The antibody Fv studied here covers a mostly helical surface on a zinc-finger domain-containing protein from Myxococcia. That surface offers charged arginines and glutamates, a small hydrophobic patch and a short loop with accessible backbone.

Target: MMRLRDEQVRSLLNASRETRDVEIDCDDFLSLMAEYAEVRAEGRAVPEGLEKACAHERLCASCREELAALVEIVSGARR

Starting Fv: VH: QVQLQESGAEVMKPGASVKISCKATGYTFTIYYTEWVKQRPGHGLEWIGEISPQNGKPYYNEKFKGKATFTADTSSNTAYMQLSSLTSEDSAVYYCARLFTVMDYWGQGTTLTVSS VL: DIELTQSPATLSVTPGDSVSLSCRASQSVDKYLHWYQQKSHESPRLLIKYASRLESGIPSRFSGSGSGTDFTLSINSVETEDFGMYFCQQSQQLPYTFGGGTKLEIK

A model of the two together, with the target as the first chain:
């Protein structure tokens, strides 16, 4: 039964990390923006590592505007 | 070219539900959010909410939570809005629009009439 | 919610006149203010985005200015096809909101 306590501890730590990292600021978004712009330009589903970027652009008009400009560049480069 | 084609006018009784469709053509459906907007005669425009094309997650204006439900079908490039428990206050024209940062293309509108 | 107040409610003009339509926000929307035209029995049409950026395909007689809380849509030398409703809309924060509209009508 020893291993059940370790798994319980890991589960609690993961849940705690997830609740603390629900939102990101604009600087954090900028660090993810290149990868996120490729996802948006291709119309792909948002990978788990980029869900906070997806949430941020709904809340921040300036970051959404910068994202749109980058998506346009990425889309043009793929042509 | 870019077009959002909405379903046709509906006449409904109070208490019923209705599902309005918005079919996208001429652009990649999954790049743009689909927005829903209400317009009553003699009233302005009200933003109902949007659905994310990437993950299907909706965002609702608090005023419309419980009234509107958004879905999208990426295989048919079609967004849907269901309105439940209809009342005369739901009689309006309903638009869909696409958005990356601004609502640049709009559907033709769906007129809903709710009467006894 | 950010309230947008448009004035005047109705503006009666003769073709050839130049006009300005006002939109005032209850709090700053920075430049994230957009203008739409809606003619009778039609859907809204985007005219101006980001306060002052003319949308592709819109005649250059339309222009926008302002930032923060006070915004203006200007039409230089109104043409007969310009009559209809004009709405401002903010995208600074959710929920997005619209002004009540200004009706531009022939005198």

Numbering runs sequentially along each chain, not by an antibody scheme. At the start, the heavy chain spans the target loop around G43, arginines R40, R58 and R64, and the patch formed by L67, A68 and V71. The light chain gathers around target E65. All structures and effects on binding described here come from computation, not from experiment.

## Step 1: CDR-H2, L2 and L3

Heavy-chain S52F + light-chain Y50F + light-chain Q92E is predicted to be strongly deleterious. Originally, heavy-chain S52 has no steady partner, light-chain Y50 rests against target E65, and light-chain Q92 grazes target A61. The variant cannot be placed reliably, and the blame cannot be divided. The starting Fv remains the working design.

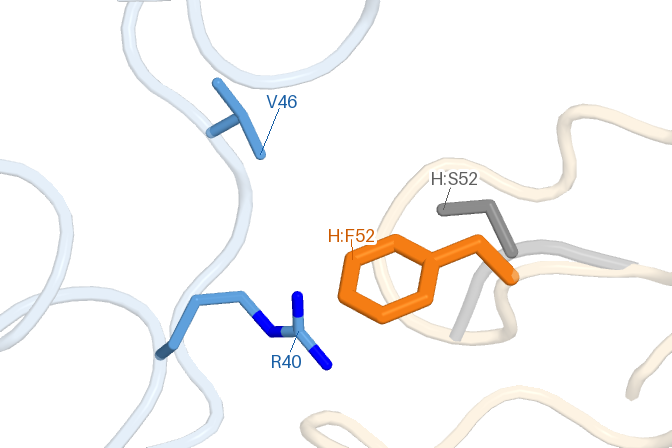
Heavy-chain S52F overlaid on the earlier pose, with the old side chain gray, the new one orange, and target R40 and V46 blue. Dashes in these pictures mark polar contacts in a single prediction; the discussion ignores those that don't recur across predictions.

## Step 2: Heavy-chain position 52

Alone, heavy-chain S52F is also predicted to be strongly deleterious. The serine has no steady contact to lose, so the added bulk may be hard to accommodate in this version of the interface. No dependable pose emerges to check that inference.

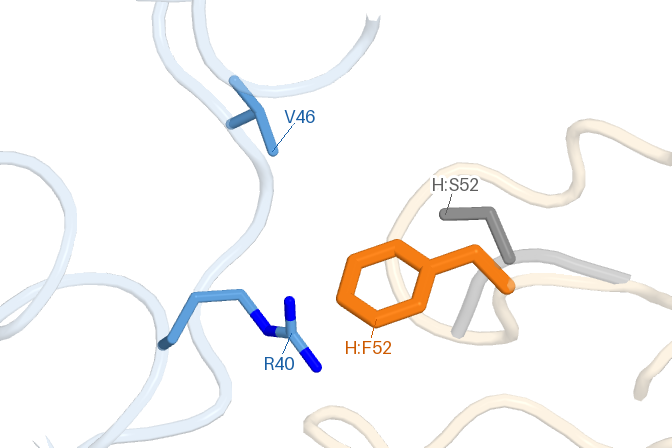
Heavy-chain S52F overlaid on the earlier pose, near target R40 and V46.

## Step 3: CDR-H1 and L3

The prediction for heavy-chain T30Y + heavy-chain I31N + light-chain S91F is deleterious. In the working design, heavy-chain T30 hydrogen-bonds to the backbone of target G43. Heavy-chain I31 leans on target A41 and bonds through its own backbone to target R40, while light-chain S91 skims target A61. Larger or more polar replacements may disturb these fits, but their placement is uncertain.

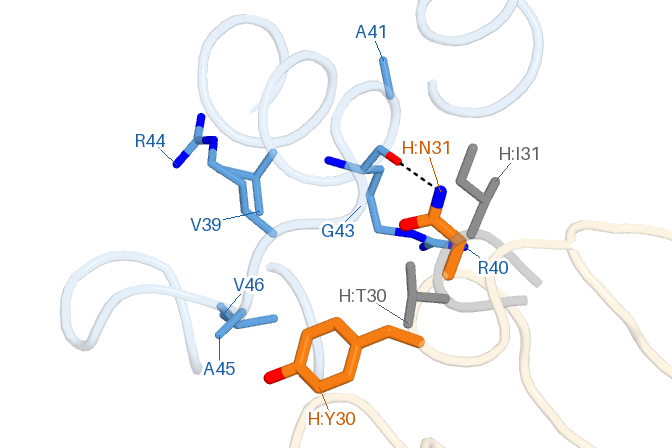
Heavy-chain T30Y + I31N beside target R40, A41 and G43.

## Step 4: Heavy-chain position 100

Heavy-chain F100Y is predicted to be strongly deleterious. The phenylalanine nestles among target R40, L67, A68 and V71. Tyrosine adds only a hydroxyl, yet leaves no reliable pose. A likely reason is the cost of burying a polar group in largely hydrophobic surroundings.

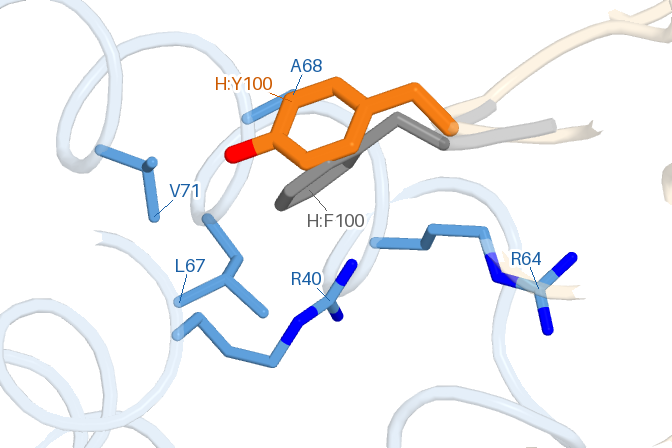
Heavy-chain F100Y among target R40, L67, A68 and V71.

## Step 5: Heavy-chain position 33

For heavy-chain Y33F, the predicted effect is deleterious. The tyrosine lies against target R58. Phenylalanine keeps the ring but gives an uncertain pose, suggesting that the hydroxyl matters in a way this packing does not explain.

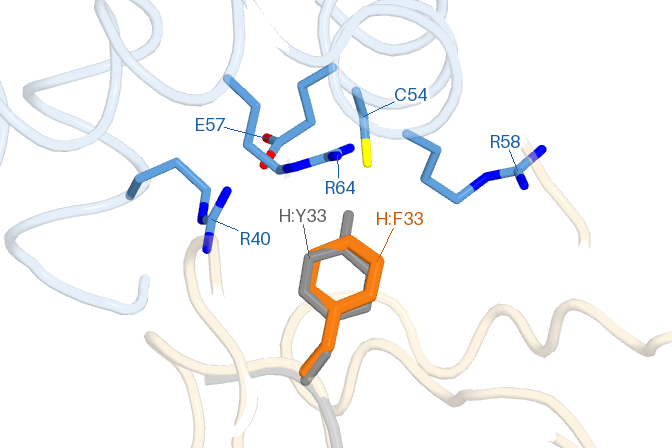
Heavy-chain Y33F near target C54, E57 and R58.

## Step 6: Heavy-chain aromatics

Heavy-chain Y33K + Y59L + F100I is predicted to be strongly deleterious. It removes the tyrosines flanking target R58 and the ring on the hydrophobic patch, and no trustworthy complex results. Lysine may repel the arginine, though the mutations cannot be judged separately.

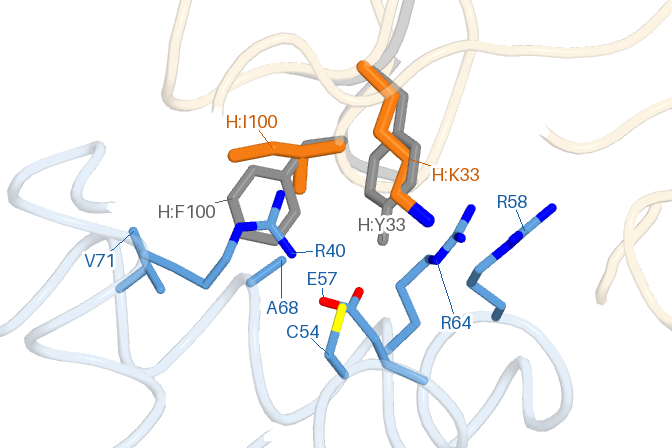
Heavy-chain Y33K + F100I overlaid on the earlier pose, with target R40, R58, A68 and V71.

## Step 7: An amide and two tyrosines

Heavy-chain Q54N + light-chain Y50H + light-chain Y96F is predicted to be beneficial and becomes the working design. Where heavy-chain Q54 simply touched target V46, the shorter asparagine also hydrogen-bonds to target Y36, R40 and the R44 backbone. The backbone of heavy-chain K57 gains a bond to target R58.

Meanwhile, light-chain H50 only brushes target E65, and light-chain F96 gives up the tyrosine's hydrogen bond to target R64. The new bonds plausibly outweigh these losses, but no mutation is isolated.

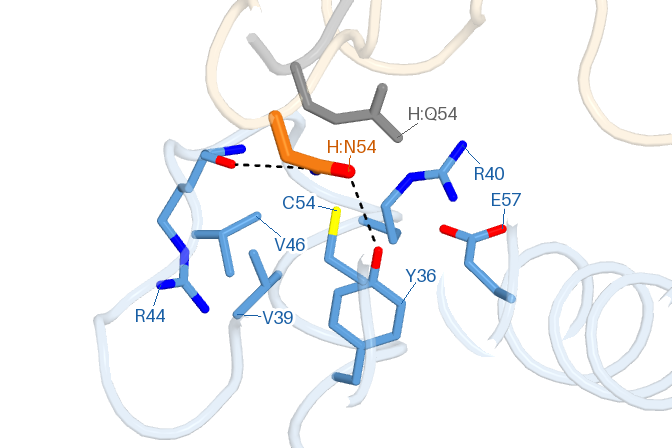
Heavy-chain Q54N with target Y36, R40, R44 and V46.

## Step 8: Two phenylalanines and a glutamate

A strongly deleterious effect is predicted for heavy-chain S52F + light-chain H50F + light-chain Q92E. The replaced residues make only glancing contacts: heavy-chain S52 with target C54 and R58, light-chain H50 with target E65, and light-chain Q92 with target L59 and A61. With the variant's pose unresolved, these contacts do not explain the drop.

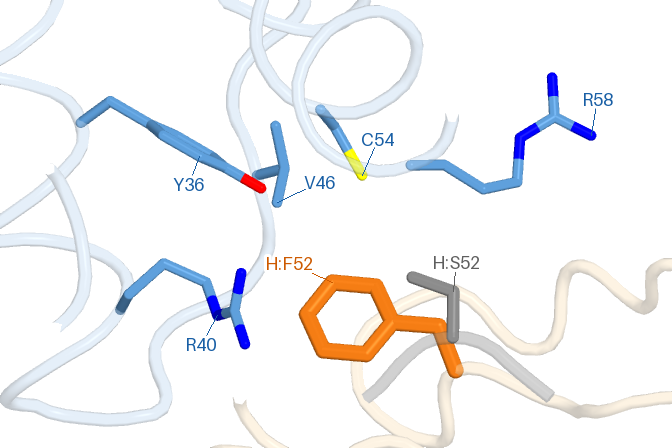
Heavy-chain S52F near target R40, C54 and R58.

## Step 9: CDR-H1 and H3

Heavy-chain I31V + L99F + F100G is predicted to be strongly deleterious. Beforehand, these residues meet target A41, R64 and the hydrophobic patch, respectively. Afterward, the Fv has no convincing placement. Glycine removes the ring and loosens the backbone, making it a reasonable but unproven suspect.

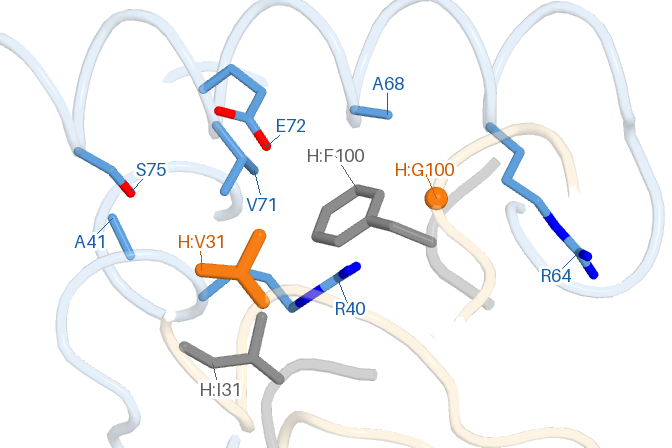
Heavy-chain I31V + F100G with target R40, A41, A68 and V71.

## Step 10: CDR-H2, L1 and L3

Heavy-chain S52F + light-chain V29I + light-chain Q92E is predicted to be beneficial, and all three mutations are carried forward. Heavy-chain F52 now sits against target R40 and C54. Light-chain I29 has no steady target contact, and light-chain E92 stays peripheral.

Nearby, heavy-chain N54 trades packing against target V46 for a bond to its backbone, and the light-chain S91 backbone bonds to target R64. Heavy-chain K57 and light-chain L94 lose their contacts with target R58.

This variant differs from that of step 8 only in having light-chain I29 and H50. Either or both may let the interface accommodate the new ring.

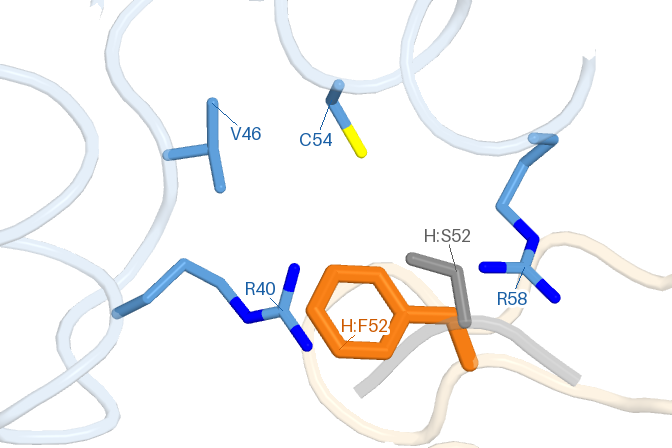
Heavy-chain S52F with target R40, V46, C54 and R58.

## Step 11: Heavy-chain position 99

The prediction for heavy-chain L99S is beneficial, so it joins the working design. By now the leucine only grazes target R58, and serine makes no steady contact. Direct contacts do not explain the gain, though a smaller residue may let CDR-H3 settle more comfortably.

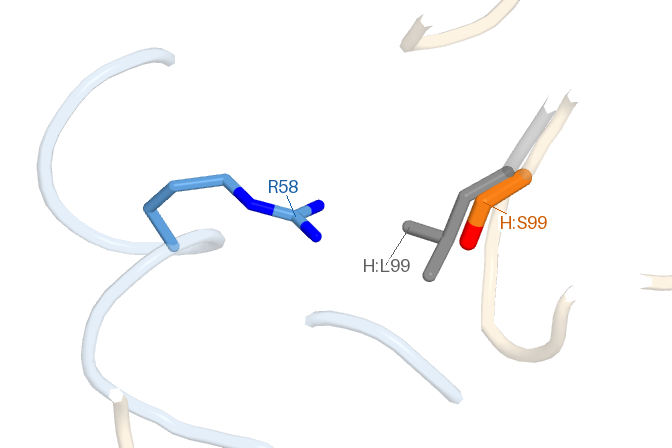
Heavy-chain L99S near target R58.

## Step 12: Heavy-chain position 54

Heavy-chain N54V is predicted to be roughly neutral. Hydrogen bonds to the backbone of target R44 and V46 give way to packing against target R44 and A45, apparently an even trade. The working design keeps asparagine.

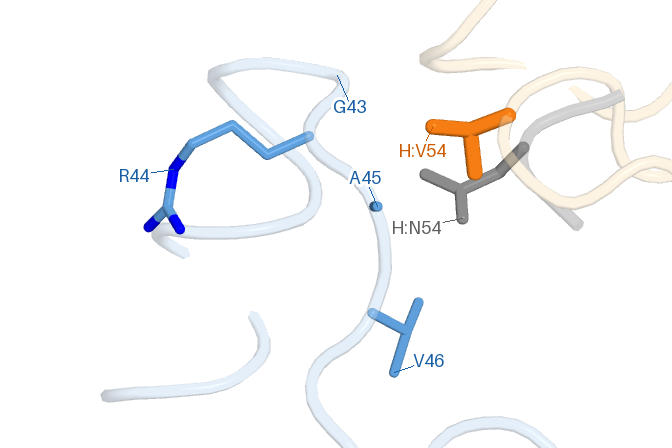
Heavy-chain N54V beside target G43, R44, A45 and V46.

## Step 13: CDR-H1 and H2

Heavy-chain T28F + Y33I + E50D is predicted to be strongly deleterious. In the working design, heavy-chain Y33 hydrogen-bonds to target E57 as well as lying against R58. Isoleucine loses the bond and most of the packing.

Heavy-chain D50 preserves the salt bridge to target R58, but heavy-chain F28 loses the threonine's faint contact with target E42 and G43, and heavy-chain T30 stops packing there. The loss of tyrosine probably contributes, as step 5 suggests.

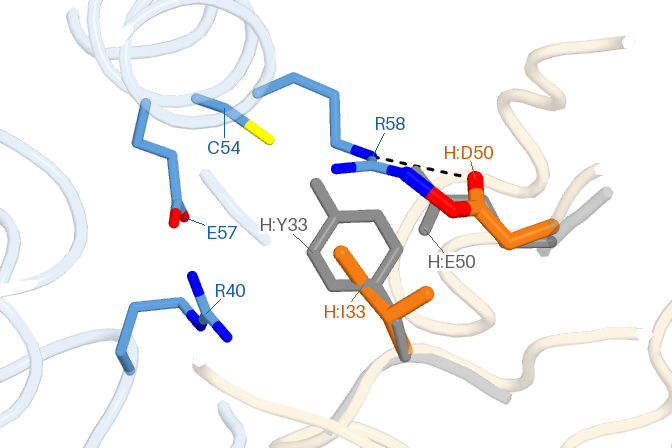
Heavy-chain Y33I + E50D with target E57 and R58.

## Step 14: CDR-L2 and L3

An essentially neutral result is predicted for light-chain R53M + S91L + F96L, which is not kept. Light-chain L91 retains the bond to target R64, which uses the antibody's backbone. Light-chain M53 and L96 shed marginal contacts, and light-chain Y32 leaves target S62. New hydrogen bonds from heavy-chain S99 and the F100 backbone to target R58 may compensate.

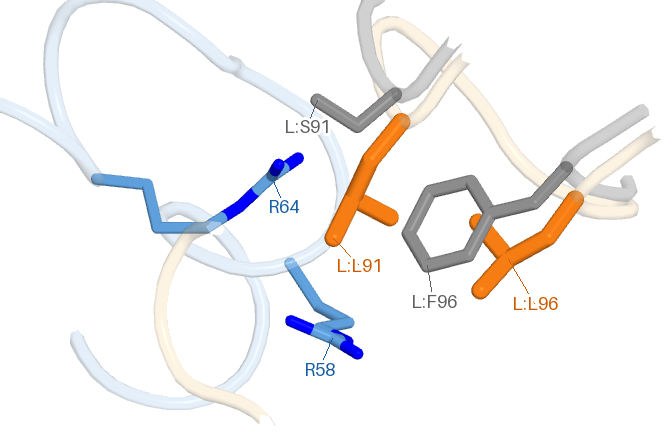
Light-chain S91L + F96L near target R58 and R64.

## Step 15: CDR-H1, H3 and L1

Heavy-chain T30N + heavy-chain F100Q + light-chain K31A is predicted to be strongly deleterious. It alters a partner of target G43, offers a polar amide to the hydrophobic patch and removes a salt bridge to target E65. Any of these could hurt, and the resulting pose is too uncertain to read.

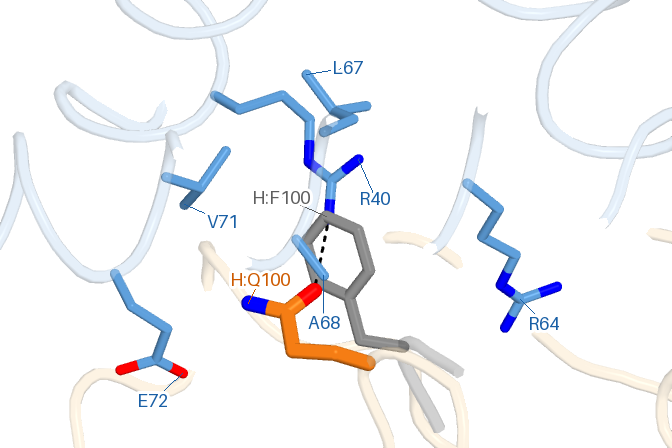
Heavy-chain F100Q among target R40, L67, A68 and V71.

## What the predictions favor

The best design is the working design from step 11, with predicted binding far better than at the start. It carries heavy-chain S52F + Q54N + L99S and light-chain V29I + Y50H + Q92E + Y96F.

Final Fv: VH: QVQLQESGAEVMKPGASVKISCKATGYTFTIYYTEWVKQRPGHGLEWIGEIFPNNGKPYYNEKFKGKATFTADTSSNTAYMQLSSLTSEDSAVYYCARSFTVMDYWGQGTTLTVSS VL: DIELTQSPATLSVTPGDSVSLSCRASQSIDKYLHWYQQKSHESPRLLIKHASRLESGIPSRFSGSGSGTDFTLSINSVETEDFGMYFCQQSEQLPFTFGGGTKLEIK

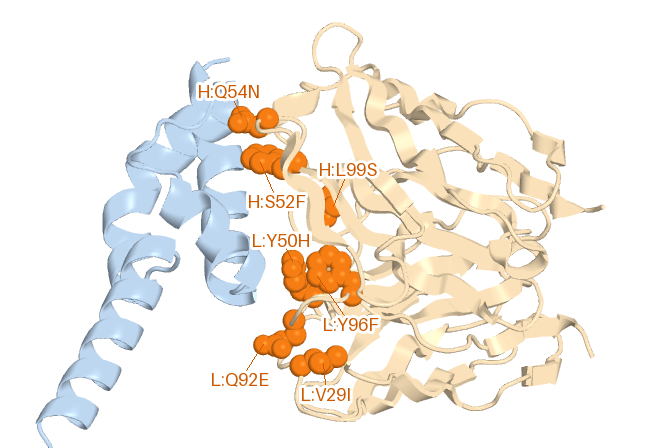
The final complex, with the target pale blue, the Fv pale orange and the mutated side chains as orange spheres.

The predictions favor phenylalanine at heavy-chain 100 for the hydrophobic patch and tyrosine at heavy-chain 33 for target E57 and R58. Complementary charges accompany these rings: heavy-chain E35 and E50 pair with target R58, while light-chain K31, helped by Y32, engages target E65. Heavy-chain T30 and I31 hold the region from target R40 to G43, and heavy-chain T101 and the light-chain S91 backbone meet target R64.

Serine is preferred to leucine at heavy-chain 99, and either asparagine or valine at heavy-chain 54 suits the target loop. Phenylalanine at heavy-chain 52 is favored only in a setting that includes light-chain I29 and H50. The models argue against adding that ring to the starting Fv alone, removing the hydroxyl or ring of heavy-chain Y33, or making heavy-chain F100 more polar or, probably, smaller.